# Mutating a nanobody against an ArsR family regulator

The target was an ArsR family transcriptional regulator from a Candidatus Bathyarchaeota archaeon.

Target sequence: MNRLDRISKESDFYLLLTLSRGADTRKRILEALLSEAKNRSQIAKELNLNWRTVNRHLQILAEENMVKRSGFGQRTFYKLTPTGEEVIEISAKK

Starting nanobody, numbered sequentially along the chain: QVQLVESGGGLVQAGGSLRLSCAASGRTSSIRRMGWFRQAPGKERDIVAAIFVSSGITYYADSVKGRFTISRDNAKNTVYLQMNSLKPEDTAVYYCNAVLYDAATDELYPSWGQGTQVTVSS

The two are predicted to dock like this:
Amino acid sequence: MNRLDRISKESDFYLLLTLSRGADTRKRILEALLSEAKNRSQIAKELNLNWRTVNRHLQILAEENMVKRSGFGQRTFYKLTPTGEEVIEISAKK
Amino acid sequence: QVQLVESGGGLVQAGGSLRLSCAASGRTSSIRRMGWFRQAPGKERDIVAAIFVSSGITYYADSVKGRFTISRDNAKNTVYLQMNSLKPEDTAVYYCNAVLYDAATDELYPSWGQGTQVTVSS
């Protein structure tokens, strides 16, 4: 994958966090992961969201390589990837 | 592989100011982000502010915007948190954090300080 393809992909990730439906929720999920890896229940409790909403957004973020799923079954945790970290950085610009 | 040492906490009256410092040592070239988190009794550890090392971009929690300022002295690998207009709800243990990038695994991992207490009396 060349540099121009990566830059185009990163612009799409930025739009996912600012302009699409659920963008605020996905941004809050990424921000919750700034401290440490968390499971779906921890994220849901912290953000006062139902578990299914959190799960749906985490699947979107994982598909876009902004979070990484780790563990098996009920011990699944999510952490930021370098891409997810960069997207938070870009979204924090003034 | 990175050690973080916080200083500057203490007791202060509401409306006052404090400046926290965090010095990083060890393999500091891998640090991608530094910041401050806080934990009040009975609550989760929450982000307060962060600074991204390469870009200098800063991030603030909504509850501290306009009152707190994060800055970094690149030559010293030190970050500062200037805390103005302090409120009793800012009372917490404040933790310095660094996020390191491991190129061999393409993963991020955190490093944490031991924390410094900030108490704001009414």
């Amino acid at each position: 994958m060349n540099r121009l393809d990566r830059i185009s992909k990163e612009s799409d990730f930025y739009l996912l966090l600012t302009l699409s439906r659920g963008a605020d929720t996905r941004k809050r999920i990424l921000e919750a992961l700034l401290s440490e890896a968390k499971n779906r229940s921890q994220i849901a409790k912290e953000l006062n969201l139902n578990w299914r909403t959190v799960n749906r957004h985490l699947q979107i973020l994982a598909e876009e390589n902004m979070v990484k799923r780790s563990g098996f079954g009920q011990r699944t945790f999510y952490k930021l990837t370098p891409t997810g970290e960069e997207v938070i950085e870009i979204s924090a610009k003034k | 592989q990175v050690q973080l040492v916080e200083s500057g906490g203490g007791l202060v009256q509401a409306g006052g100011s404090l400046r926290l410092s965090c010095a990083a040592s060890g393999r500091t070239s891998s640090i991608r982000r530094m910041g401050w988190f806080r934990q009040a009794p009975g609550k989760e550890r929450d982000i307060v502010a962060a600074i991204f090392v390469s870009s200098g971009i800063t991030y603030y929690a909504d509850s501290v915007k306009g009152r707190f300022t994060i800055s970094r002295d690149n030559a010293k690998n030190t970050v500062y948190l200037q805390m103005n207009s302090l409120k009793p709800e800012d009372t917490a243990v404040y933790y310095c954090n660094a996020v390191l990038y491991d190129a061999a695994t393409d993963e991020l991992y955190p490093s944490w300080g031991q924390g410094t207490q900030v108490t704001v009396s009414s």

All structures and binding effects here were computed rather than measured, and may be mistaken.

## CDR3 near the target's P82

The first candidate, D106T in the nanobody's CDR3, was a much poorer predicted binder than the starting design, which served as the baseline. D106 had only grazed the target's P82, yet with threonine the nanobody could not be placed reliably. So faint a contact did not explain so large a loss.

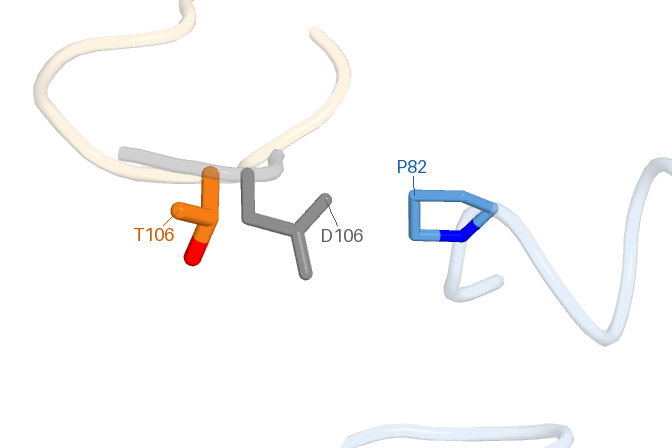
D106T beside the target's P82, with the old side chain in gray, the new one in orange and the target residue in blue. Here and below, any dashes link polar atoms that lie close in one sampled model; some don't hold up in repeat predictions, and the text doesn't count them.

L108W, in the same loop, was predicted to impair binding severely. L108 had made a backbone hydrogen bond to the target's K79 and rested against T81, P82 and E85. Tryptophan left the binding mode uncertain, perhaps because its double ring could not fit while the backbone stayed within reach of K79.

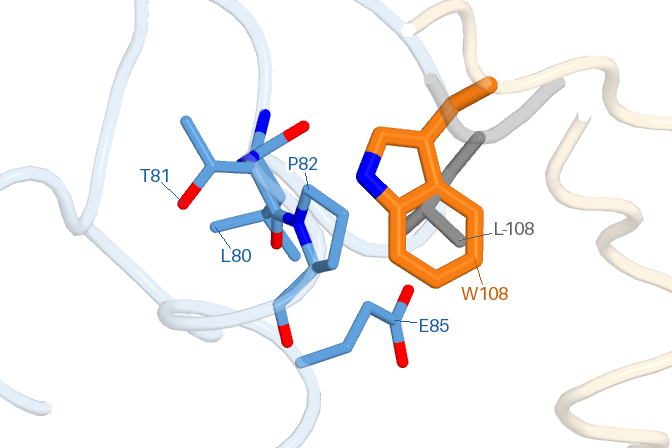
L108W with the target's L80, T81, P82 and E85.

L108F also underperformed in silico. Phenylalanine is hydrophobic like leucine and smaller than tryptophan, but no dependable arrangement replaced leucine's fit against the target's T81, P82 and E85. Shape may therefore have mattered as well as size, since a flat ring fills space differently from a branched chain.

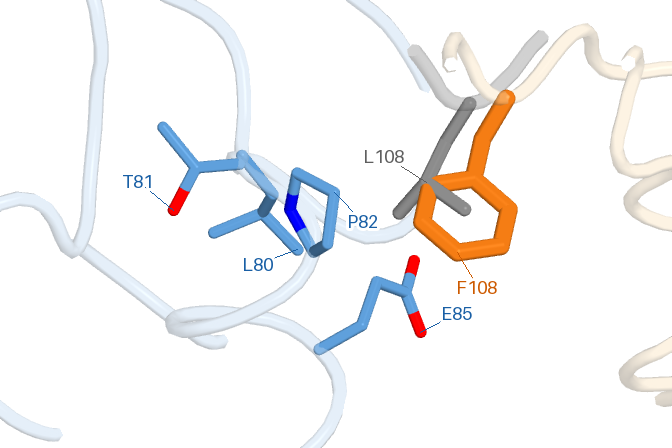
L108F next to target residues L80, T81, P82 and E85.

## CDR2 and the helix around the target's E89

With S55Q in CDR2, predicted binding was greatly reduced. The serine had formed a hydrogen bond to E89 on a target helix. Glutamine can also donate hydrogen bonds, but this complex was poorly defined, suggesting that its polar group reached too far for the available gap.

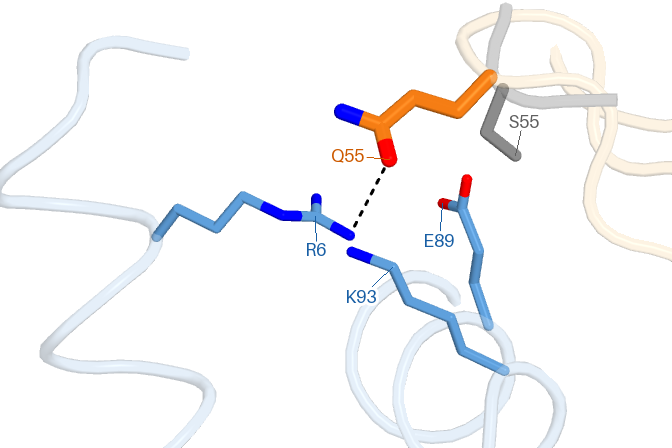
S55Q with the target's R6, E89 and K93.

S55T was predicted to improve binding and entered the baseline. Threonine kept the hydrogen bond to the target's E89 and added close packing against that residue. It holds its hydroxyl at the same distance from the backbone as serine does, so the extra methyl group probably filled space without disturbing the bond.

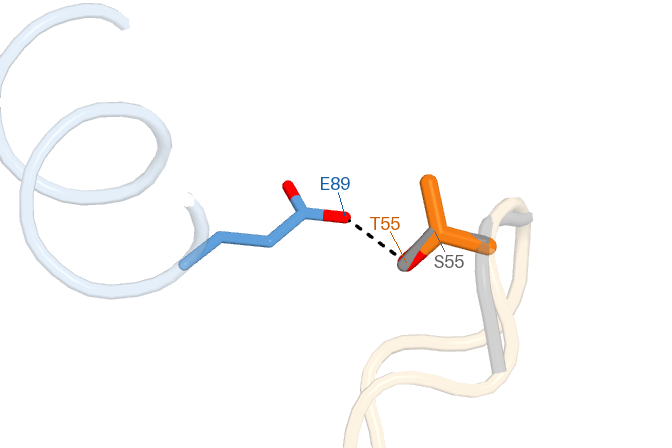
S55T beside the target's E89.

The neighboring mutation S54N gave a poorer predicted binder than this new baseline. S54 had brushed the target's E89, whereas asparagine made no consistent contact with the target. The lost contact was too marginal to offer a firm explanation.

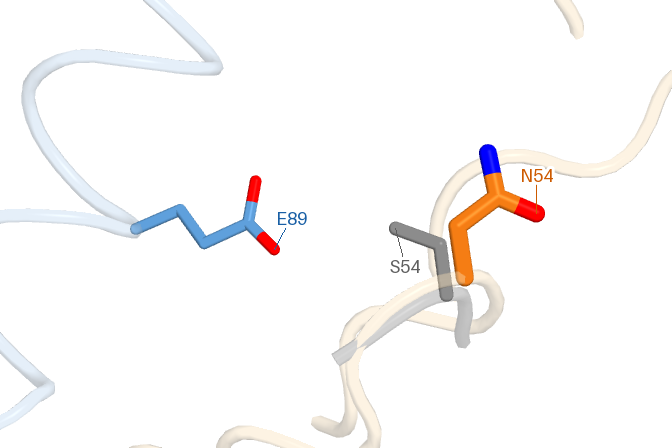
S54N shown with E89 of the target.

F52L, also in CDR2, was predicted to be very harmful. In the baseline, the ring of F52 lay across the target's E85, I88 and E89, and with leucine no reliable complex emerged. Even glutamates have nonpolar stems, and a broad ring plausibly covered these and the isoleucine better than leucine could.

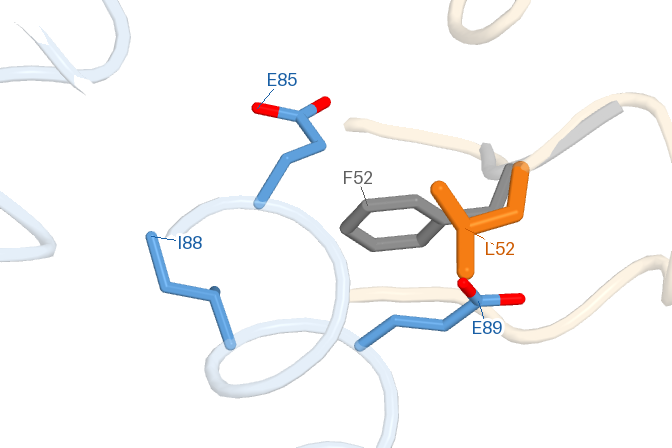
F52L laid onto the earlier design's pose, with the target's E85, I88 and E89.

## The CDR3 and CDR2 contacts from the target's K79 to K93

Back in CDR3, D106S reduced predicted binding. Serine skimmed the target's P82 just as aspartate had, but the nanobody's R33 and F52 both lost their packing against the target's E85. Position 106 may thus have influenced how the whole nanobody sat, despite its minimal direct contact.

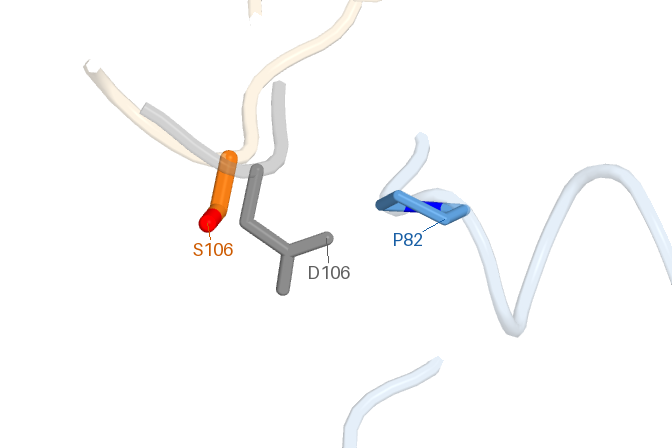
D106S near the target's P82.

The L108Y candidate underperformed by a wide margin in silico. Leucine's contacts with the target's K79, T81, P82 and E85 gave way to an uncertain placement. Tyrosine joined the other aromatic residues in faring worse here, which strengthened the inference that this surface was poorly shaped for a ring.

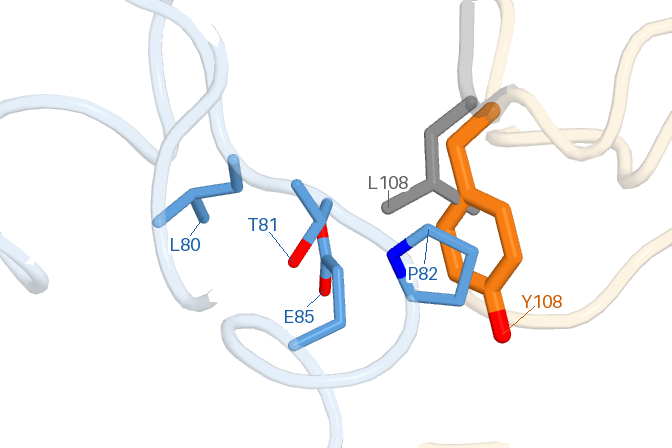
L108Y among the target's L80, T81, P82 and E85.

In CDR2, I57E was predicted to impair binding strongly. I57 had nestled against the target's E89, A92 and K93, while the glutamate variant had no well-defined position. Pairing with K93 might look attractive, but repulsion from E89 and the cost of partly burying a charge may have outweighed it.

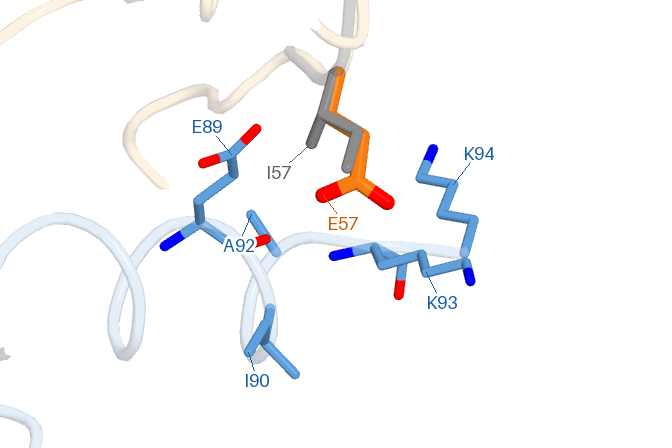
I57E overlaid on the earlier design's pose, with the target's E89, I90, A92, K93 and K94.

I57T left predicted binding essentially unchanged, and the baseline kept isoleucine. Threonine lay against the same target residues, E89, A92 and K93. Both side chains are uncharged and branch at the beta carbon, so the site seemed to tolerate some polarity within a similar shape.

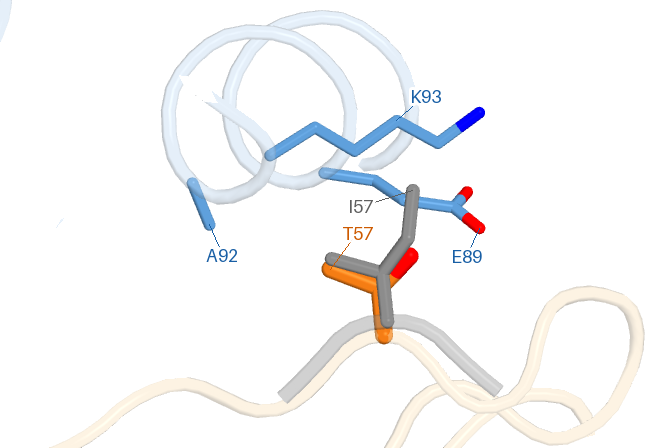
I57T with the target's E89, A92 and K93.

L108F, now made on the baseline carrying T55, was a far poorer predicted binder. Once again, giving up leucine's fit around the target's P82 left no trustworthy complex. The gain in CDR2 apparently did not compensate for a ring at this CDR3 position.

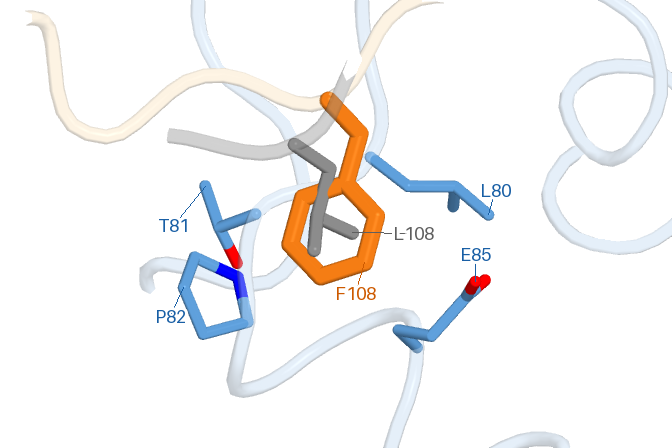
L108F shown with L80, T81, P82 and E85 of the target.

Predicted binding fell sharply with D106R. A long, positive side chain replaced the aspartate that had lightly met the target's P82, and the nanobody's placement became unreliable. Since the adjacent E107 formed salt bridges with the target's K68 and K79, this loop may have benefited from negative charge. That would fit the losses with serine and threonine too, as would a role for aspartate in shaping the loop.

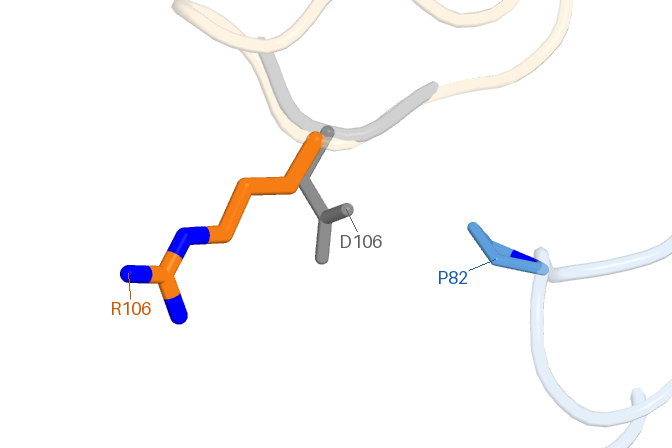
D106R beside P82 of the target.

## CDR2 and the target's glutamates

T55V was predicted to be highly harmful. T55 had both pressed against the target's E89 and hydrogen-bonded to it, whereas valine yielded no convincing complex. Valine has nearly the shape of threonine, with a methyl in place of the hydroxyl, so the comparison pointed to the hydrogen bond as the key feature.

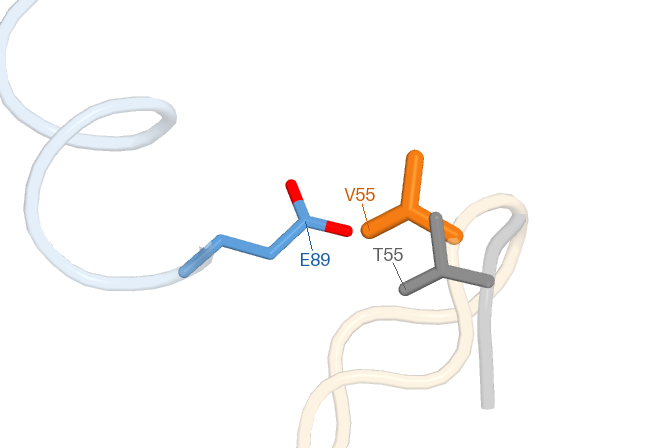
T55V placed on the earlier design's pose, next to the target's E89.

Y59K outperformed the baseline in silico and was carried forward with T55. Y59 had hydrogen-bonded to the target's E31 and leaned on E31 and A92. Lysine instead formed a salt bridge with E31 and lay along both it and the target's L34. Elsewhere, the nanobody's I47 lost its packing against the target's L34, as did its I57 against the target's E89. The new charge pair probably more than repaid those losses.

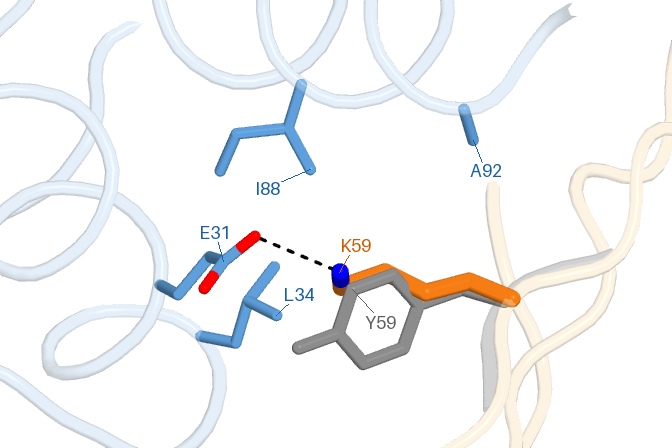
Y59K with the target's E31, L34, I88 and A92.

F52W gave a better predicted binder and joined the baseline. Like phenylalanine, tryptophan covered the target's I88 and E89, but it exchanged packing against E85 for a hydrogen bond, which its ring NH can donate. Keeping an aromatic face while adding a donor plausibly suited this acidic helix.

Other contacts shifted too and may have contributed. R32 in CDR1 gained a salt bridge with the target's E89 and settled against E85, and the nanobody's I57 regained its contact with E89. The nanobody's R33 and T55 lost their packing against E85 and E89, respectively, but kept their polar bonds to them.

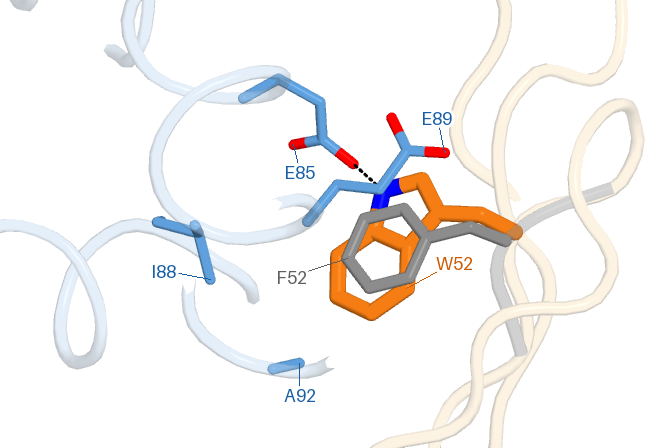
F52W with the target's E85, I88, E89 and A92.

## The whole interface

The best design carried S55T+Y59K+F52W. It was a far better predicted binder than the starting nanobody, and its interface was modelled with confidence.

Final nanobody: QVQLVESGGGLVQAGGSLRLSCAASGRTSSIRRMGWFRQAPGKERDIVAAIWVSTGITKYADSVKGRFTISRDNAKNTVYLQMNSLKPEDTAVYYCNAVLYDAATDELYPSWGQGTQVTVSS

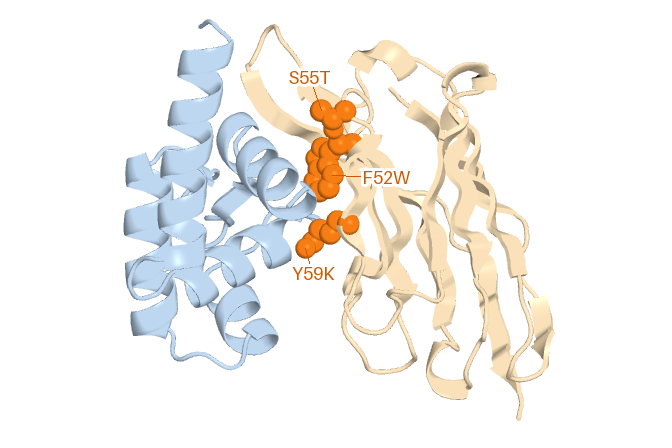
The whole final complex, with the target in pale blue, the nanobody in pale orange and the side chains changed by S55T+Y59K+F52W as orange spheres.

The predictions favored a binder that met the target's glutamates with hydrogen bond donors and positive charges. In CDR2, that meant tryptophan at 52 for E85, a small hydroxyl-bearing residue at 55, preferably threonine, for E89, and lysine at 59 for E31. Position 57 accepted an uncharged, branched side chain, either isoleucine or threonine. In CDR3, leucine at 108 and aspartate at 106 were preferred to every replacement tried.

Other nanobody residues supported the modelled interface but were never varied. R32, R33 and E107 supplied salt bridges, Y101 covered the target's P82, and the framework's F37 and W112 rested on the patch formed by the target's L34 and S35.

The predictions argued against aromatic rings at 108, giving up the ring at 52, lengthening the side chain or removing the hydroxyl at 55, and placing a negative charge at 57. They also favored leaving the nanobody's S54 and D106 alone, even though both had very little direct contact with the target.